# Nanobody variants against a bacterial acylphosphatase

The binder covers a surface of bacterial acylphosphatase built mostly from β-strands, with a short loop alongside. The patch is rich in acidic side chains, but it also offers lysine, arginine, aromatic rings and backbone groups available for hydrogen bonding.

Target sequence: MNSLCQVKIRVAGKVQGVWFRAFTREKATELGVTGWVQNETDGAVYLEANGEKSKLDLFIDKLKQGPERSVVDDVEVEWAPARDNWTHFDIRY

Starting nanobody (VHH) sequence: EVQLVESGGGVVQPGRSLRLSCAASGFTISKFNMHWVRQAPGKGLEWIGNIYTGGTAFYNPSLKSLVTISRDDSTNTLYLQMNSLRAEDTAIYYCARRNLEPGRTGSFYWGKGTLVTVSS

A model of the two together, with the target as the first chain:
Amino acid sequence: MNSLCQVKIRVAGKVQGVWFRAFTREKATELGVTGWVQNETDGAVYLEANGEKSKLDLFIDKLKQGPERSVVDDVEVEWAPARDNWTHFDIRY
Amino acid sequence: EVQLVESGGGVVQPGRSLRLSCAASGFTISKFNMHWVRQAPGKGLEWIGNIYTGGTAFYNPSLKSLVTISRDDSTNTLYLQMNSLRAEDTAIYYCARRNLEPGRTGSFYWGKGTLVTVSS
Repeated sequence: MNSLCQVKIRVAGKVQGVWFRAFTREKATELGVTGWVQNETDGAVYLEANGEKSKLDLFIDKLKQGPERSVVDDVEVEWAPARDNWTHFDIRY
Repeated sequence: EVQLVESGGGVVQPGRSLRLSCAASGFTISKFNMHWVRQAPGKGLEWIGNIYTGGTAFYNPSLKSLVTISRDDSTNTLYLQMNSLRAEDTAIYYCARRNLEPGRTGSFYWGKGTLVTVSS
């Protein structure tokens, strides 16, 4: 309970149509991070994620890199208490 | 209600330095990345930079040598230090926080702005 955090993240750049959501789910799964990711109508990718603070920090670093074909211009982060009970990491369409 | 109030603007001579402040209310800046943006007369918005919750800042490459962004989470205040000011730095300066809601993450909460005029 006390170590679980939540982040709300917007990733901007060349991030749609480059397998970014699949990359995000893969990295979340490797790190034990749960939540979901979706494309935004303005071309960004938005996600919400639960995990330990240290795991979320690593996850954010992976998002700043992105998959090979992406260009990540900005990673906007909001930290919040973990109020959701996700059990895995989903892609939302 | 989310509010951002900038201060510290005014008329300054070229070559001088100026520090702007942004007082936040209605939210805790320690949980958010924060941004500085400016708008010169007759021009569009120009992003100056941002600062992450951990204190790391990123800057518009064209302004990197002129500016430093800092935050004081204990006073809920964001700062912009500007050095070696030039006439082209005349602008209204805004602090901003992104609105992170699913489907609507493209918008910001903006401050009211503070005018900086650089003239000899």

Every structure and outcome here is a computational prediction, and no binding has been measured. Residues are numbered sequentially along each chain, with no antibody numbering scheme. Each candidate is built from the best design so far, the incumbent, and compared with it.

## 1. N33S

The N33S variant is predicted to bind the target less well. In the binder's CDR1, Asn33 hydrogen-bonds through its side chain to the backbone of target Val75, and through its main chain to that of target Val77. Serine is shorter and may not reach Val75, though the variant's placement is too uncertain to confirm this. The starting design remains the incumbent.

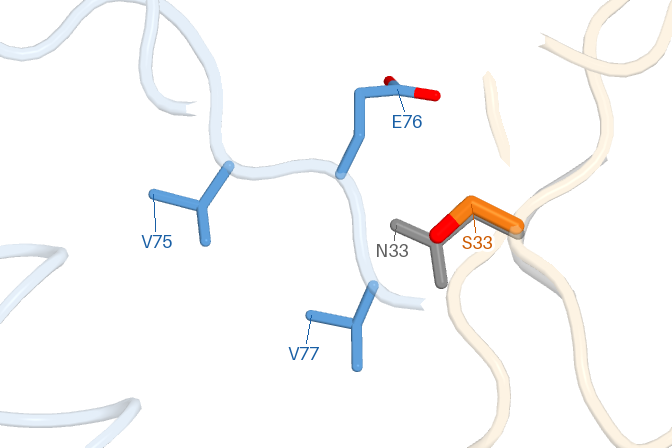
N33S is shown with the old side chain in gray, the new one in orange, and target Val75, Glu76 and Val77 in blue. Throughout, dashed lines are the polar contacts of just the one model drawn; the description keeps to bonds found in a majority of the models.

## 2. P102M

Where P102M is made, predicted affinity falls steeply. Binder Pro102, in CDR3, rests against target Trp36 and Tyr46. Methionine is also hydrophobic, but it is long and flexible, and may not fit where the compact proline ring does. No reliable binding geometry emerges, and proline stays.

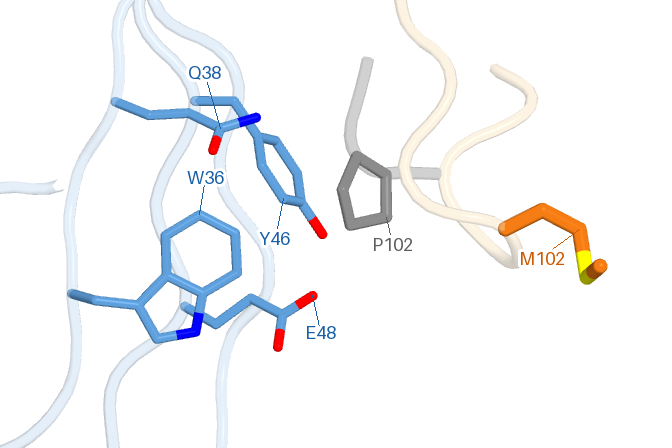
P102M, laid onto the incumbent's pose, appears beside target Trp36, Gln38, Tyr46 and Glu48.

## 3. R98N/P102S/R104T

If we introduce R98N/P102S/R104T, we see much looser binding in the prediction. In the incumbent's CDR3, Arg98 forms a salt bridge with target Glu76, Pro102 meets the target's aromatic rings, and Arg104 only grazes target Glu40. The candidate gives up two positive charges near an acidic surface, which could be costly. Its placement is unresolved, however, and the changes cannot be separated here. None is kept.

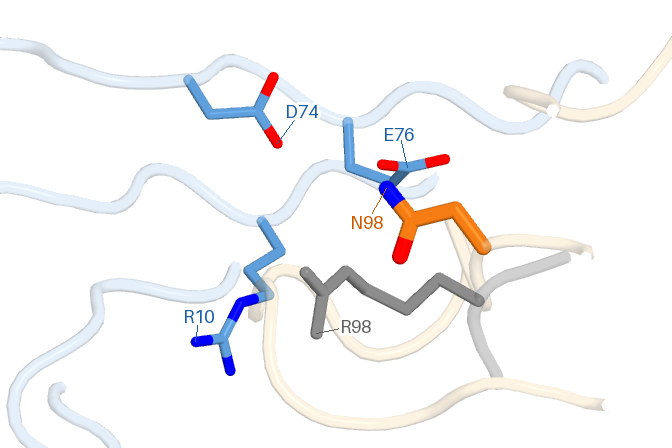
R98N, laid onto the incumbent's pose, is shown with target Arg10, Asp74 and Glu76.

## 4. S30R/Y52W/R104P

After S30R/Y52W/R104P, the nanobody is expected to bind far more loosely. Binder Tyr52, in CDR2, lies against target Lys64 and hydrogen-bonds to the backbone of target Val75. Binder Ser30, in CDR1, has no lasting contact, and binder Arg104 has very little. Tryptophan adds bulk and lacks the tyrosine hydroxyl, while proline restricts the CDR3 backbone. Without a dependable complex, no single change can be blamed. The incumbent stands.

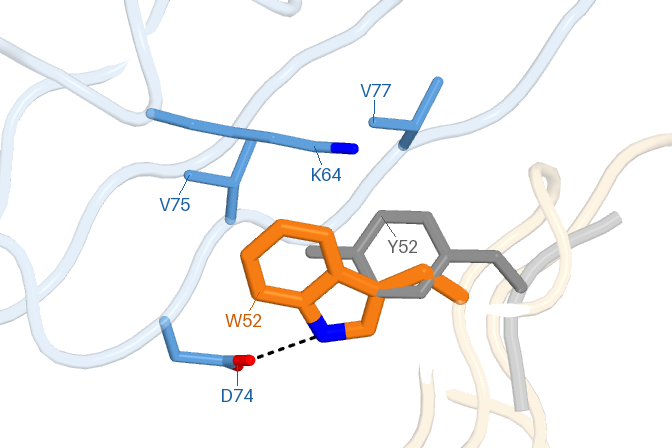
Y52W is shown near target Lys64, Asp74, Val75 and Val77.

## 5. P102S

The predicted effect of P102S on binding is roughly neutral. Binder Ser102 still touches target Tyr46 but loses target Trp36. Nearby, binder Leu100 trades target Tyr46 for target Arg10, while the side chain of binder Thr105 lets go of that arginine. Set beside the methionine result, this suggests that small size matters more here than hydrophobicity. With no clear gain, Pro102 is retained.

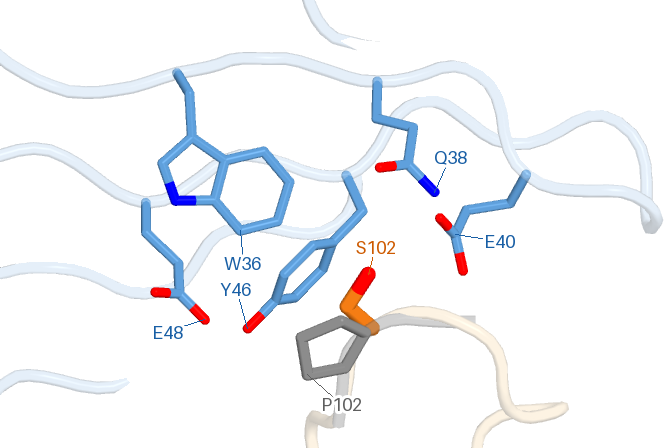
P102S is shown among target Trp36, Gln38, Glu40, Tyr46 and Glu48.

## 6. T105N

The T105N variant is predicted to bind the target better. Binder Thr105, in CDR3, hydrogen-bonds to target Arg10 and Glu40 and sits against target Arg10 and Tyr46. Asparagine preserves all of this, including a main-chain hydrogen bond to Arg10, and also settles against Glu40. An amide both donates and accepts hydrogen bonds, which plausibly suits a site between opposite charges. This candidate becomes the incumbent.

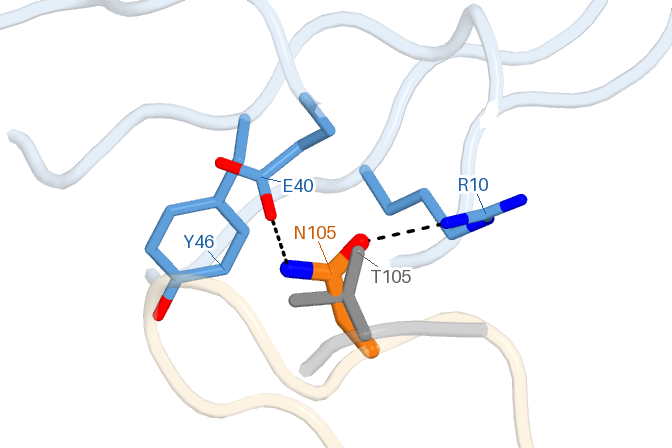
T105N is shown with target Arg10, Glu40 and Tyr46.

## 7. N33E/R98E/G103R

Where N33E/R98E/G103R is made, computed affinity drops sharply. Glutamate replaces both the binder asparagine that bonds to target Val75 and the binder arginine that pairs with target Glu76, so repulsion from this acidic strand is plausible. Binder Gly103, whose CDR3 backbone hydrogen-bonds to target Glu40, also acquires a bulky side chain. The variant cannot be placed reliably, leaving each contribution unknown, and it is set aside.

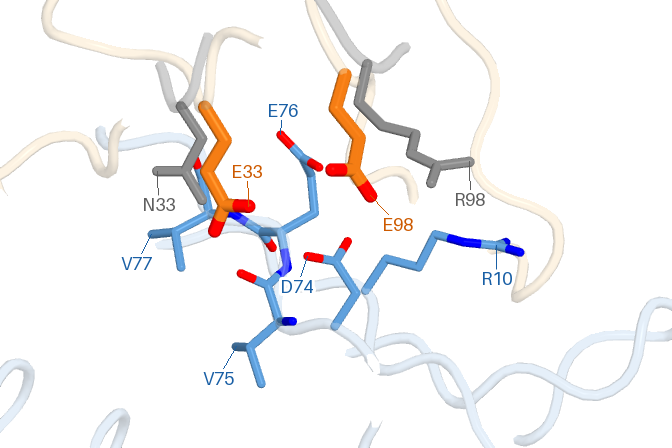
R98E and N33E, laid onto the incumbent's pose, appear with target Arg10, Asp74, Val75, Glu76 and Val77.

## 8. N33D/R98Y/N105P

If we introduce N33D/R98Y/N105P, the prediction is much looser binding. Binder Asp33 brings negative charge toward the acidic strand, and binder Tyr98 cannot form the salt bridge to target Glu76. Binder Pro105 lacks the amide that engages target Arg10 and Glu40. Any of these might hurt, but the modelled complex is too uncertain to say which. The incumbent is unchanged.

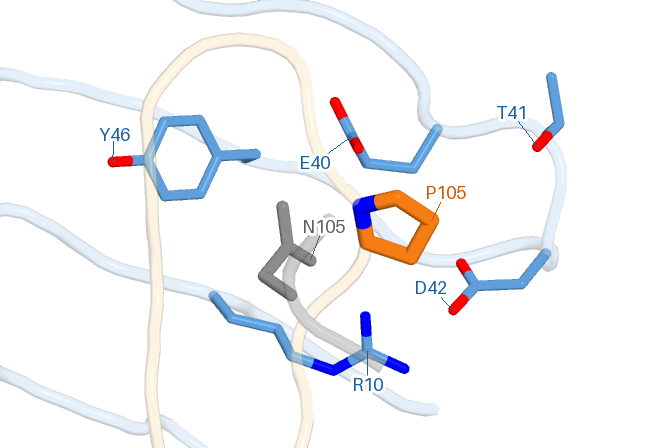
N105P, laid onto the incumbent's pose, is shown with target Arg10, Glu40, Thr41, Asp42 and Tyr46.

## 9. R98A

After R98A, the nanobody is expected to bind much more loosely. Besides pairing with target Glu76, binder Arg98 lies against target Arg10 despite their like charges. Alanine removes any repulsion, but also the salt bridge and most of the side chain, and no trustworthy arrangement results. The arginine apparently contributes more than it costs, and it stays.

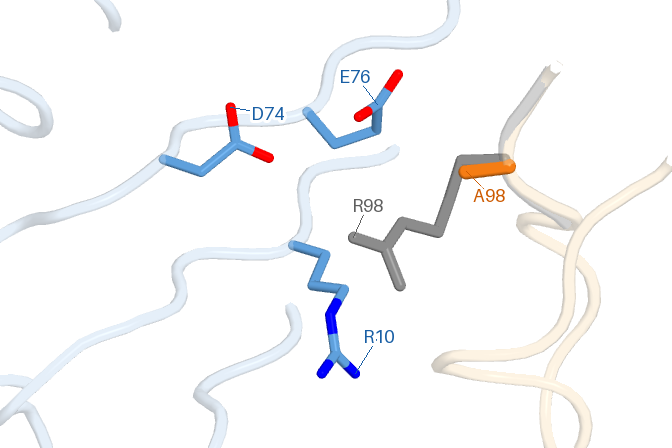
R98A, laid onto the incumbent's pose, appears near target Arg10, Asp74 and Glu76.

## 10. N105Q

The modelled effect of N105Q on binding is strongly detrimental. Binder Gln105 loses the hydrogen bonds to target Arg10 and Glu40 and merely brushes target Arg10 and Asp42. Binder Arg98 also stops leaning on Arg10, and binder Pro102 leaves target Trp36. Glutamine carries the same amide one methylene farther out, so the site seems sensitive to reach, with a mismatch disturbing other parts of CDR3. Asn105 is kept.

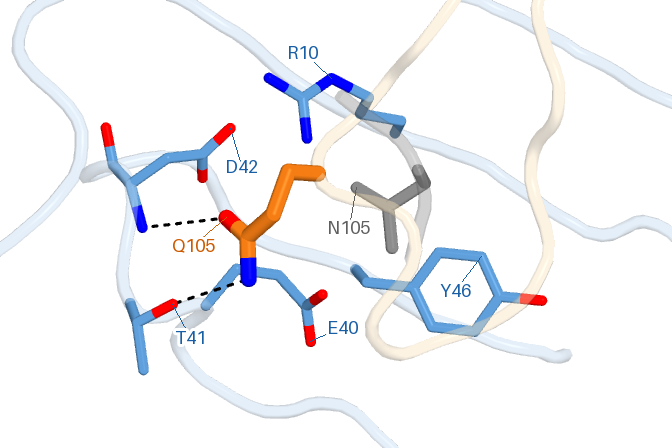
N105Q is shown with target Arg10, Glu40, Thr41, Asp42 and Tyr46.

## 11. R98L

The R98L variant is predicted to bind far worse. Leucine offers more bulk than alanine to set against target Arg10, yet this variant also lacks a well-defined position on the target. Neither replacement can pair with target Glu76, which suggests that arginine's charge, its length or both are needed. The incumbent holds.

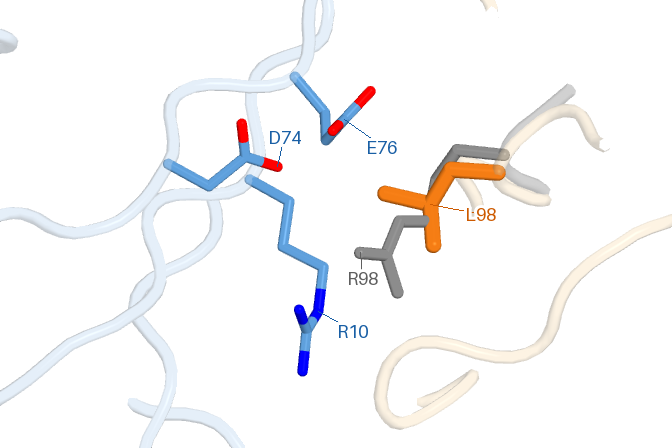
R98L is shown beside target Arg10, Asp74 and Glu76.

## 12. P102R

Where P102R is made, predicted affinity plunges. A long, charged side chain replaces the binder proline that meets target Trp36 and Tyr46, and the new contacts cannot be established. Since methionine also fares badly while serine is tolerated, limited room is a reasonable inference. The change is dropped.

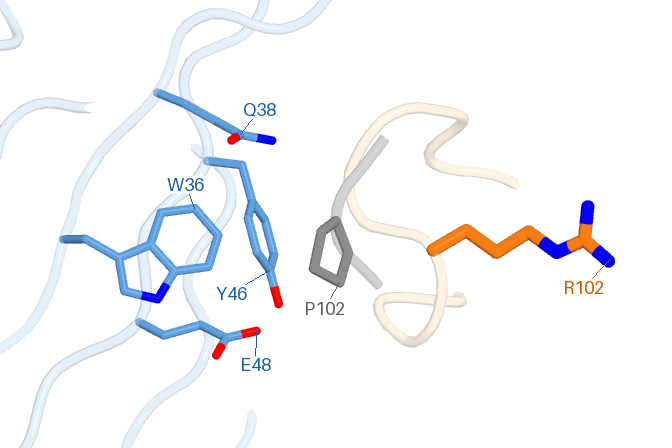
P102R, laid onto the incumbent's pose, appears with target Trp36, Gln38, Tyr46 and Glu48.

## 13. N105G

If we introduce N105G, we see looser binding in the model. Binder Gly105 loses asparagine's hydrogen bonds and its contact with target Tyr46, only skimming target Arg10, Glu40 and Asp42. Binder Leu100 gains contact with Arg10, but binder Pro102 loses target Trp36. The missing amide and a more flexible loop may both contribute. Asn105 remains.

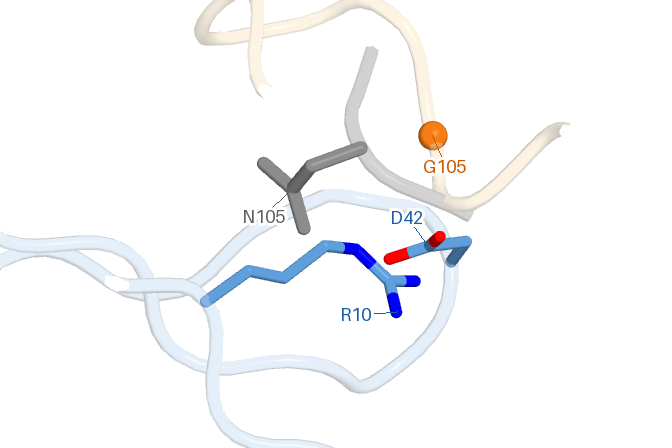
N105G is shown near target Arg10 and Asp42, with the old binder laid onto the new pose.

## 14. N33S

After N33S, now made alongside Asn105, the nanobody is expected to bind more tightly. Binder Ser33 gives up the hydrogen bond to target Val75, bonds instead to the backbone of target Val77, and rests against target Glu76. Its main-chain pairing with Val77 persists. Binder framework residue Trp47 now meets target Asp74, and binder Tyr52 exchanges its bond to Val75 for contact with target Ile60 and Val77. Binder Asn105, meanwhile, loses its hydrogen bonds to target Arg10.

A closer fit along the strand may outweigh those losses. The same change is unfavorable with Thr105 in candidate 1, so its effect appears to depend on the background, for reasons the contacts do not reveal. The incumbent now carries N33S/T105N.

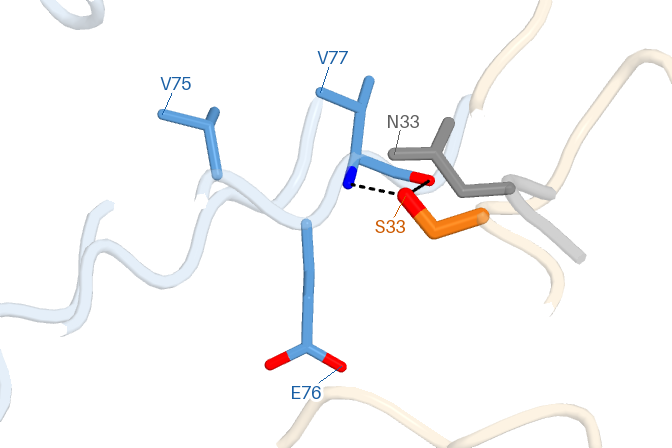
N33S is shown with target Val75, Glu76 and Val77.

## 15. N105S

The predicted effect of N105S on binding is detrimental. In this incumbent, binder Asn105 simply lies against target Asp42. Serine looks better connected locally, hydrogen-bonding to target Arg10 and Glu40 and touching target Tyr46, while binder Tyr52 gains a bond to target Asp74. However, binder Ser33 loses its bonds to target Val77, and binder His35 fits less closely against target Glu76. Those losses along the strand may outweigh the gains. The change is not kept.

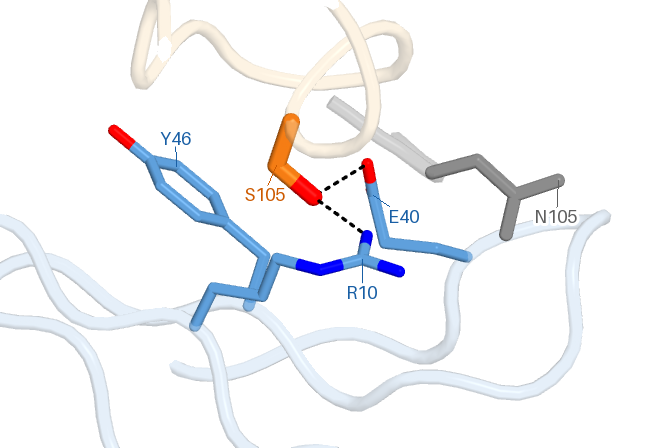
N105S is shown with target Arg10, Glu40 and Tyr46, with the old binder laid onto the new pose.

## 16. S33V/Y52F/P102L

The S33V/Y52F/P102L variant is predicted to bind much worse. Binder Val33 lacks the hydroxyl that bonds to target Val77. Binder Phe52 loses a hydroxyl from the ring that meets target Ile60, Lys64 and Val77, and binder Leu102 enlarges a position where long side chains have fared poorly. No credible binding geometry is available to separate these possibilities, and the incumbent stays.

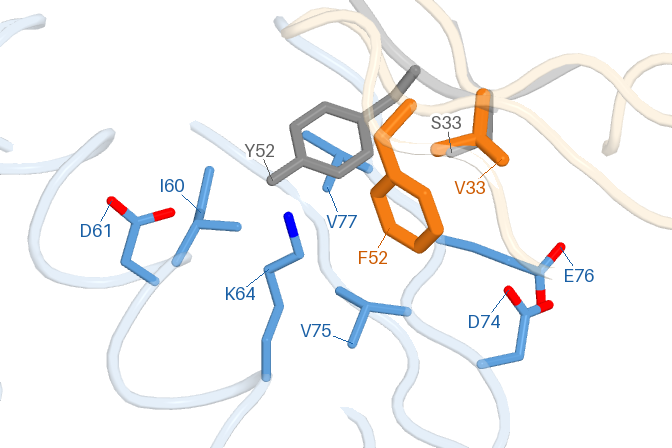
Y52F and S33V, laid onto the incumbent's pose, appear with target Ile60, Asp61, Lys64 and Asp74 through Val77.

## 17. K31D/F58N/N105G

Where K31D/F58N/N105G is made, predicted affinity climbs. In the binder's CDR1, Lys31 lies against target Trp79 and pairs with its backbone, whereas Asp31 only grazes target Glu76 and Val77. In CDR2, Phe58 covers target Lys64, Asp73, Asp74 and Val75, whereas Asn58 has no persistent partner. Binder Gly105 keeps just a faint contact with target Asp42.

The binder also shifts on the target. Its Ser33 trades the bonds to Val77 for a main-chain bond to Glu76, its Tyr52 moves against Asp73 and Asp74, and its His35 loses a hydrogen bond to Glu76. Since every changed residue loses contact, the contacts do not readily explain the gain. No single change earns the credit, and all three are carried forward.

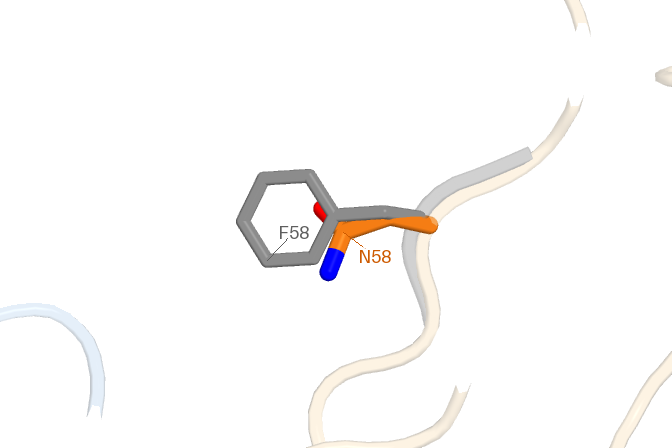
F58N is shown with the old binder laid onto the new pose and no target residue close enough to draw.

## The best design and what the predictions favor

Candidate 17 is the best overall, differing from the start by K31D/N33S/F58N/T105G. It is predicted to bind far better than the starting design, although confidence in its modelled interface is only moderate.

Final sequence: EVQLVESGGGVVQPGRSLRLSCAASGFTISDFSMHWVRQAPGKGLEWIGNIYTGGTANYNPSLKSLVTISRDDSTNTLYLQMNSLRAEDTAIYYCARRNLEPGRGGSFYWGKGTLVTVSS

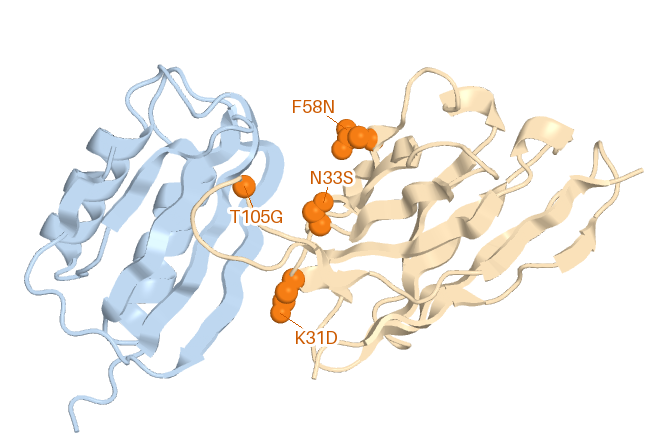
The final complex is shown with the target in pale blue, the binder in pale orange, and side chains that differ from the start as orange spheres.

The predictions favor a binder that follows the target's acidic strand with small polar and aromatic side chains. In the final complex, binder Ser33 engages target Glu76, binder Thr53 hydrogen-bonds to target Asp74, binder Tyr52 covers target Asp73 and Asp74, and binder Phe32 meets target Glu78. CDR3 holds the neighboring strands: its Arg98 lies against target Arg10, its Leu100 against target Lys8, Arg10 and Glu76, and its Pro102 against target Trp36 and Tyr46, while its Gly103 backbone bonds to target Glu40. Binder positions 32, 52, 53, 100 and 103 are never varied alone, so their preferences rest mainly on contacts.

The clearest preferences are for arginine at binder position 98, even though its salt bridge is absent from the final pose, and for a compact residue, proline or serine, at 102. Serine at 33 is favored with Asn105 but not with Thr105. Asparagine leads the single changes at 105, and glycine succeeds there only alongside other changes in a shifted pose. The predictions argue against alanine or leucine at 98, long side chains at 102 and glutamine at 105, and they favor judging positions 33 and 105 together.